Mutating a minibinder against a Streptomyces DUF4145 protein

The target is a DUF4145 domain-containing protein from Streptomyces.

Target sequence: VGYRSVVERIAKEKGAVGNSLYSKITSLGEQGVPGNIVDAFHEARVVGNDSVHDGLAYSREEIADIAELIGEAIFVLYVQPAERARMAAARAARRLAANASS

Starting binder sequence: SDLSDEEREERRRRATELFERAVRAGRRAARRGGLISEEDLEEIIERHRRRLDAFMRAGIVSGSAIIELQLEFVRAVYEPSDEERERRARR

In silico complex, binder last:
């Protein structure tokens, strides 16, 4: 299983909609996922896996670049939202503490 | 069909770098608090590092396998499944 499977799993977990992986990735952009990540997911969809055996146009370096972009997407889609939620919770806690003190 | 020793070493280096980036992010999260304890994080790191080491011993250096490992690590830290939550509770 290759890049396509990883991207489809991420898209499903992040609420993508559509009858195809193409439409699912497009829907992530409509939900606000940055365009460079959407583009990287489309490249991963086309490549399918990290093999160059079949005469694909992609070099090993280009396939490694796709992996780096998917790695960044994981941070944007999983790490950044969790950190935003943590910061929001911390702000709310500070407001409650301030209201409770004299 | 077969990778040279140099190509295998480069893929190992890239795989290690991707995993360690995720580890550094997790450690920052643990230090900030509110998402995961340092103890829970270190268990997750050790579990996933063992998997990375097993991949390297088996010669598994594909980018997709390494990205899947990174995803599983990041999910365990930032969006834990019920299974992961139960694992932490048993400790």
């Amino acid at each position: 299983v290759g890049y396509r499977s990883v991207v489809e799993r991420i898209a499903k977990e992040k609420g993508a909609v559509g009858n195809s992986l193409y439409s699912k990735i497009t829907s992530l952009g409509e939900q606000g996922v940055p365009g460079n990540i959407v583009d990287a997911f489309h490249e991963a969809r086309v490549v399918g896996n990290d093999s160059v055996h079949d005469g694909l146009a992609y070099s090993r370096e280009e396939i490694a670049d796709i992996a780096e972009l998917i790695g960044e997407a994981i941070f944007v889609l999983y790490v950044q939202p969790a950190e935003r939620a943590r910061m929001a919770a911390a702000r709310a806690a500070r407001r409650l503490a301030a209201n409770a003190s004299s | 069909s077969d990778l040279s020793d140099e190509e295998r070493e480069e893929r190992r280096r890239r795989a290690t770098e991707l995993f360690e980036r995720a580890v550094r992010a997790g450690r920052r999260a643990a230090r900030r608090g509110g998402l995961i304890s340092e103890e829970d994080l270190e268990e997750i790191i050790e579990r996933h590092r063992r998997r990375l080491d097993a991949f390297m011993r088996a010669g598994i250096v594909s980018g997709s396998a390494i990205i899947e490992l990174q995803l599983e690590f990041v999910r365990a830290v930032y969006e834990p499944s019920d299974e992961e939550r139960e694992r932490r509770a048993r400790r």

Every structure and binding verdict here comes from prediction, not measurement.

The first design makes the mutation R11H in the binder's first helix, where R11 lies near the like charge of target R60. The predicted verdict is neutral for binding. H11 only grazes target R60 and A64, so the repulsion it removes was probably minor. The starting binder remains the parent sequence, the best design so far.

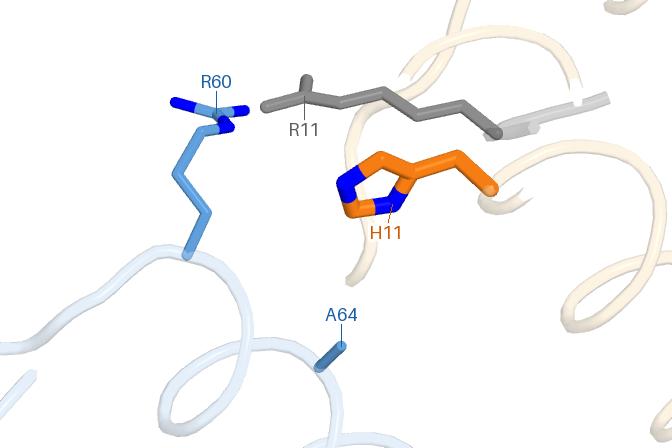
R11H beside target R60 and A64, with the old side chain gray, the new one orange and target residues blue. Here and below, any dashes link polar atoms that lie close in one sampled model; the discussion ignores those that don't recur across predictions.

R75P replaces a third-helix arginine that forms a salt bridge with target E13, rests against target Y78 and lies near target R9. Relative to the parent sequence, it is predicted to bind far worse. No reliable binding pose emerges. Proline cannot make the salt bridge and probably disrupts the helix.

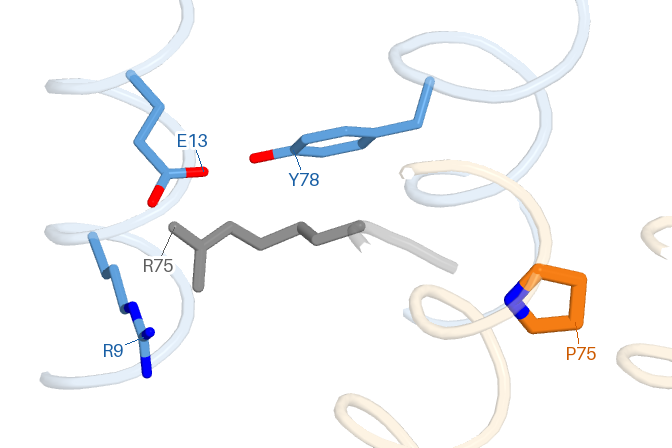
R75P laid onto the earlier design's pose, with target R9, E13 and Y78.

E7S + A29L + G33I + E79D alters two salt-bridging residues: E7 pairs with target R60, and E79 with target K14. A29 and G33 merely brush target E83 and R86. There is reason to expect much weaker binding. The binder cannot be placed confidently; disturbed salt bridges or added bulk could be responsible, but no mutation can be singled out.

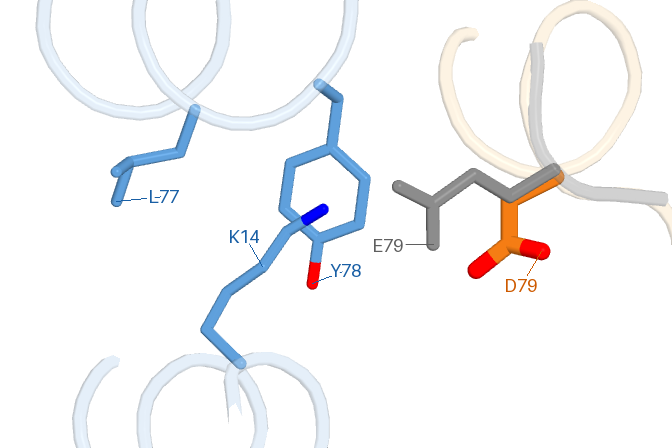
E79D with target K14, L77 and Y78.

R14E reverses the charge of a first-helix residue that lightly touches target A64. For this design, predicted binding is lower. E14 finds no lasting contact, perhaps because the target's acidic D65 and E68 repel it.

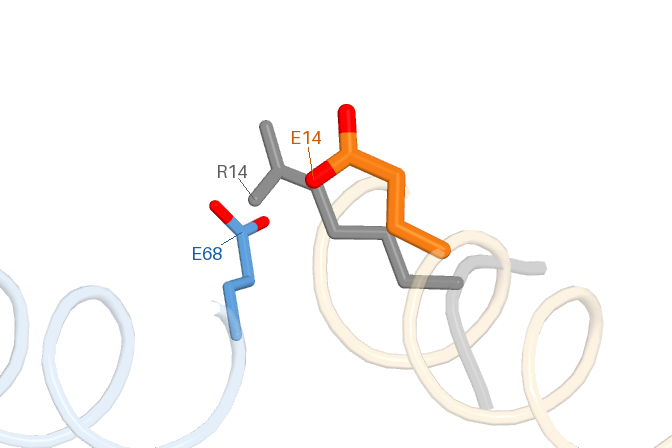
R14E near target E68, with the old binder laid onto the new pose.

S62P changes a loop serine that skims target D50. Introducing it leaves predicted affinity about the same. P62 has no persistent contact, and this loop apparently tolerates a rigid residue. The parent sequence is still the starting binder.

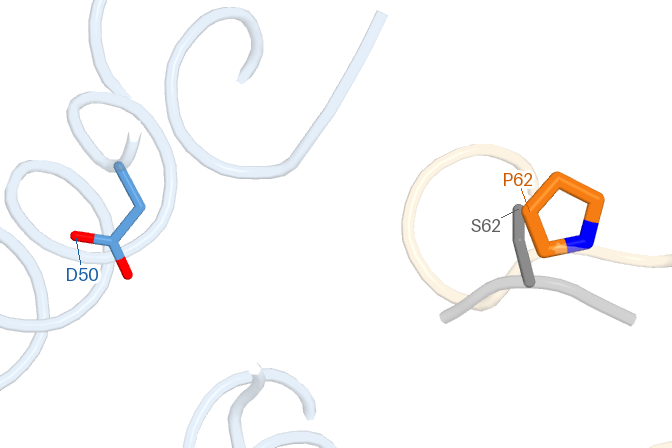
S62P near target D50.

E79Y replaces the loop glutamate that pairs with target K14 and leans on target Y78. The predicted outcome is a gain of affinity. Y79 packs against target Y78 and A82 and hydrogen bonds to the backbone of target Y78. Elsewhere, binder R14 gains a salt bridge with target D65 and binder V74 meets target V79, while binder R75 loses its packing against target E13. The aromatic ring likely covers this helical surface well enough to outweigh the lost charge pair. This design becomes the parent sequence.

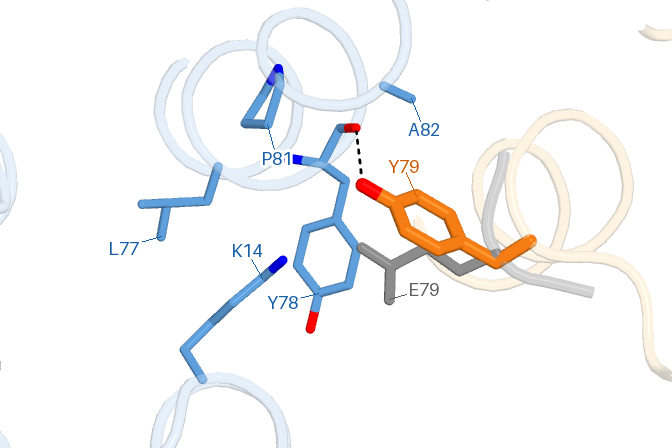
E79Y with target K14, L77, Y78, P81 and A82.

A29S + G63L + I67L + R75K spans the first and third helices. Beforehand, A29 has no stable contact, G63 makes a backbone hydrogen bond to target D50, I67 sits against target A67 and I70, and R75 engages target E13 and Y78. The computed verdict is stabilizing for binding.

S29 now hydrogen bonds to target E83, L63 covers target Y3, A64 and A67, and L67 adds target Y3 and V6 to the isoleucine's contacts. K75 keeps the arginine's partners. The salt bridge from binder R21 to target E72 and the hydrogen bonds to target D50 disappear. Broader hydrophobic packing plausibly explains the gain, although the contributions cannot be separated. All four mutations enter the parent sequence.

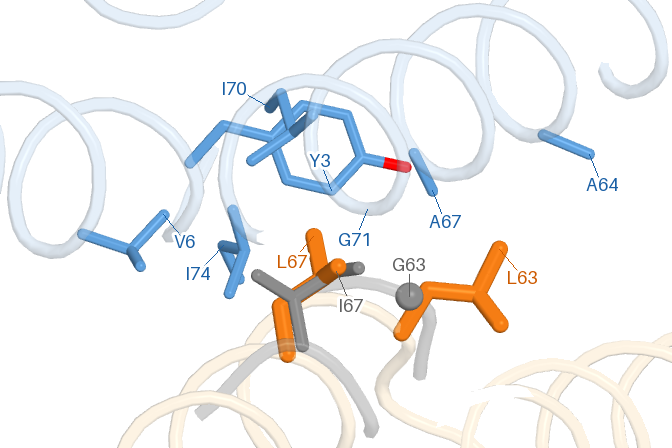
I67L and G63L with target Y3, V6, A64, A67, I70, G71 and I74.

E7R + L18D + A22V + Y78E changes four contacting residues. E7 pairs with target R60, L18 lies against target E68, A22 meets target F75, and binder Y78 covers target V79 and A82. Compared with the parent sequence, the design is predicted to bind far worse. R7 faces a like charge, D18 loses contact and V22 scarcely reaches target F75. E78 gains a salt bridge with target R86 but leaves target V79. Charge mismatch and lost packing probably share the blame.

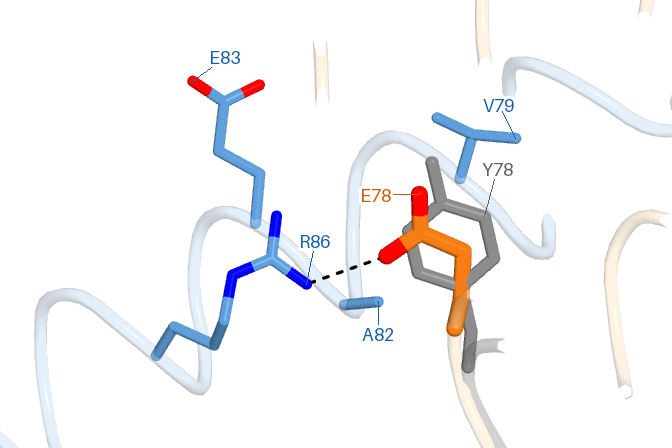
Y78E with target V79, A82, E83 and R86.

In L3Q + G34N + L67M + L71E, the first two mutations affect loops, where L3 touches target R60 and G34 grazes target R86. L67 occupies the patch around target V6 and I70, and L71 contacts target R9, I74 and Y78. Binding is expected to be much weaker. The model finds no dependable pose. Burying a charge at binder position 71 is a plausible cause, but that mutation is not tested alone.

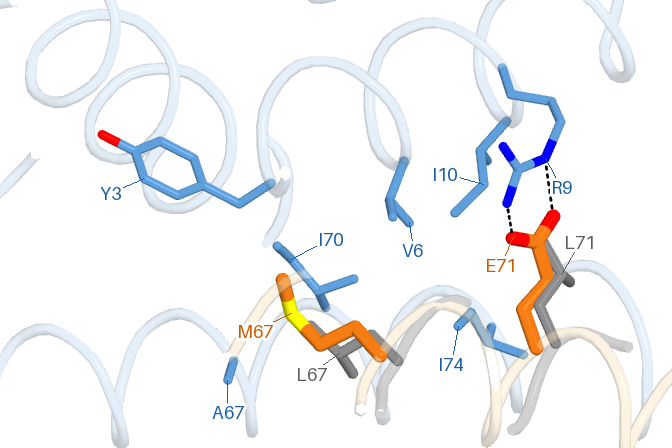
L67M and L71E with target Y3, V6, R9, I10, A67, I70 and I74.

L35T shortens a loop residue that rests on target R86. For this mutation, predicted binding holds steady. T35 loses the contact, and several others lapse, while binder R11 and L63 gain polar contacts with target D50. These shifts may offset one another, and the parent sequence stays as it is.

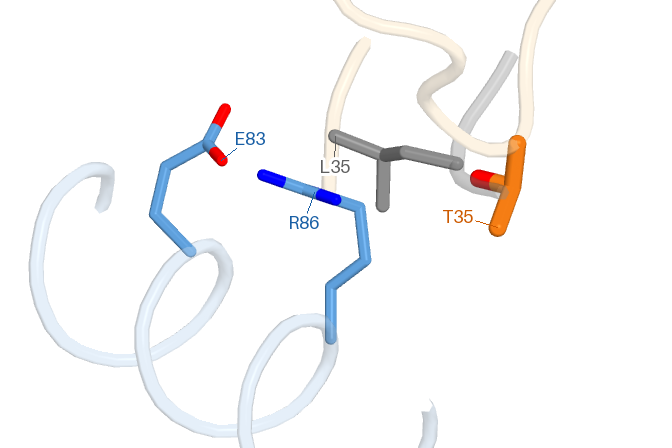
L35T with target E83 and R86.

Y78V removes the third-helix ring that covers target V79 and A82. Introducing it greatly decreases predicted affinity. V78 still touches both residues, and contacts elsewhere are both gained and lost, so contacts alone do not explain the size of the drop. Valine probably buries less surface than tyrosine, and its branched side chain is less suited to a helix.

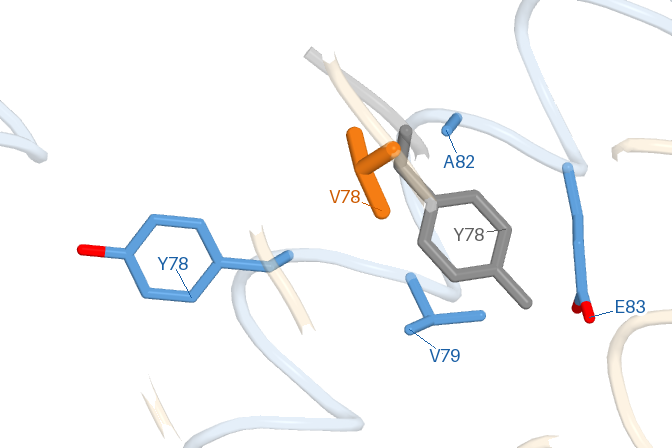
Binder mutation Y78V with target Y78, V79, A82 and E83.

Q70N shortens a third-helix residue in glancing contact with target G71, I74 and F75. The prediction is essentially no change in affinity. N70 makes no lasting contact, suggesting that the glutamine contributes little here. The mutation is not kept.

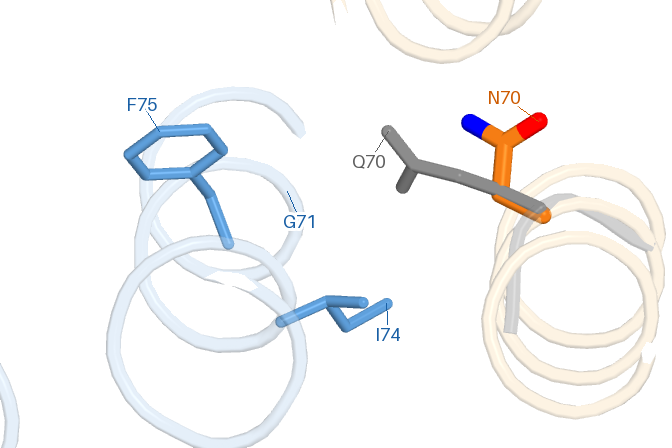
Q70N with target G71, I74 and F75.

E7M replaces the glutamate that both packs against target R60 and pairs with its charge. The modelled effect is neutral for binding. M7 retains the packing, and the third helix picks up contacts with target V1, D50 and I74. The salt bridge seems dispensable, though the parent sequence keeps E7.

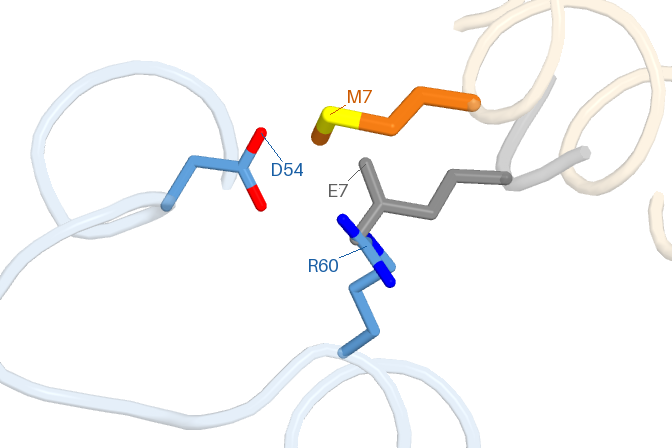
E7M with target D54 and R60.

I60N puts a polar side chain at a loop position with no regular target contact. Relative to the parent sequence, it is predicted to bind better. N60 makes no such contact either. Elsewhere, the backbone of binder G33 hydrogen bonds to target R86 and binder Y78 reaches target E83, while binder L63 leaves target Y3. The effect may be indirect, perhaps through a change in how the binder sits. This design becomes the parent sequence.

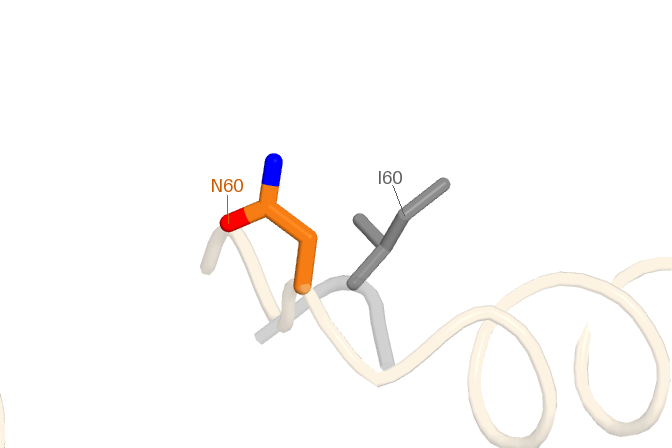
I60N, with no target residue close enough to be drawn.

R32I replaces a first-helix arginine that pairs with target E83 and lies against the like-charged target R86. There is reason to expect binding that is neither stronger nor weaker. I32 still packs against target R86, and losing an attraction along with a repulsion may roughly cancel. The parent sequence retains R32.

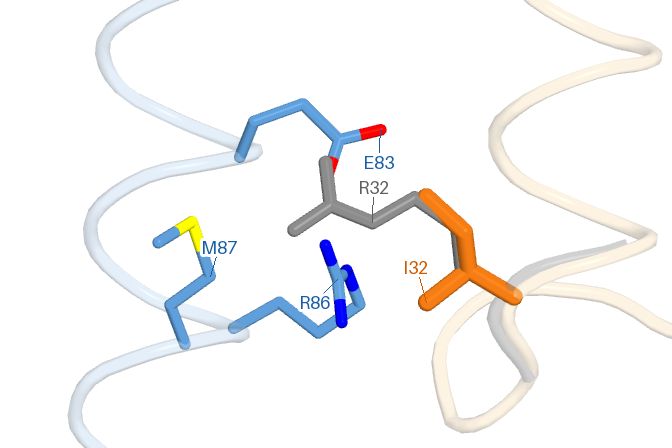
R32I with target E83, R86 and M87.

S29K replaces the serine that hydrogen bonds to target E83. For this design, computed binding is lower. Despite its complementary charge, K29 hardly touches target E83, and binder R32 loses its salt bridge to that residue. The long lysine probably fits poorly where a short side chain sufficed.

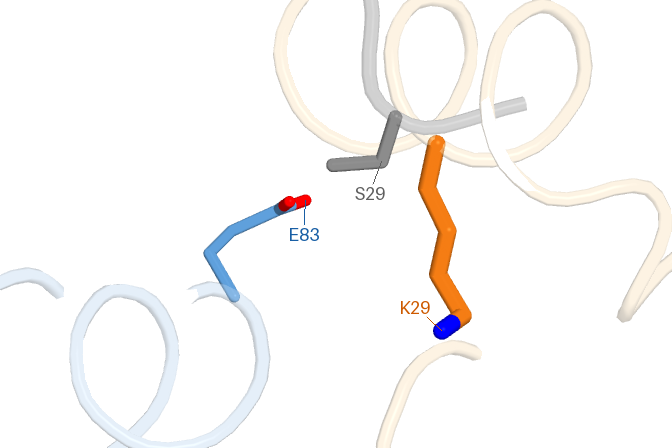
S29K beside target E83.

S1G changes the binder's first residue, which has no settled target contact. Introducing it leaves predicted affinity about unchanged. G1 forms a backbone-to-backbone hydrogen bond with target V52, which likely adds little at a flexible chain end. The mutation is not carried forward.

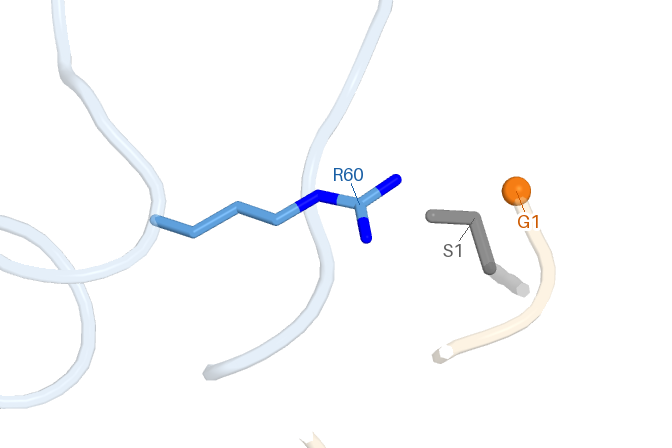
S1G with target R60.

The best design overall is A29S + I60N + G63L + I67L + R75K + E79Y. It has a confidently modelled interface and is predicted to bind far better than the starting binder.

Final binder sequence: SDLSDEEREERRRRATELFERAVRAGRRSARRGGLISEEDLEEIIERHRRRLDAFMRAGNVSLSAILELQLEFVKAVYYPSDEERERRARR

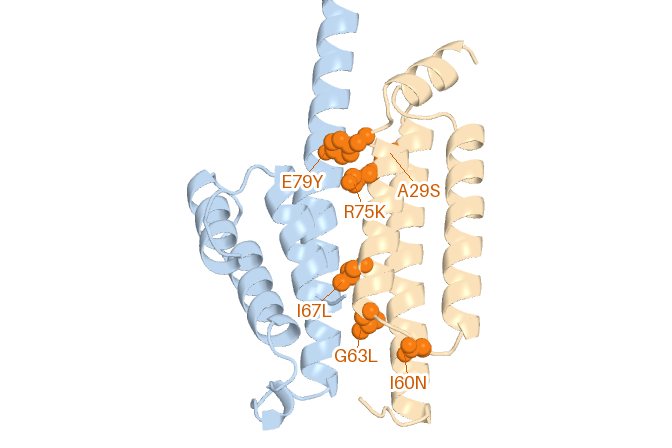
The final complex, with the target pale blue, the binder pale orange and side chains that differ from the start as orange spheres.

The predictions favor a binder that lays a hydrophobic stripe across the target's helices. Leucines at binder positions 63, 67 and 71, together with V74, cover a surface that includes target Y3, V6, A67, I70 and I74. Tyrosines at binder positions 78 and 79 extend the stripe over target Y78, V79 and A82, and each is supported by a single-mutation comparison.

Around this stripe, the predictions favor arginine at binder position 14, facing target D65 and E68, a small polar residue at position 29, facing target E83, and asparagine over isoleucine at loop position 60. The best design also keeps a positive charge at binder position 75, opposite target E13. Binder positions 1, 7, 11, 32, 35, 62 and 70 each tolerate the substitution tried there alone. The changes to avoid in the binder are proline within the third helix, an acid at 14, lysine at 29 and loss of the ring at 78, along with, less certainly, acids in place of L18 or L71.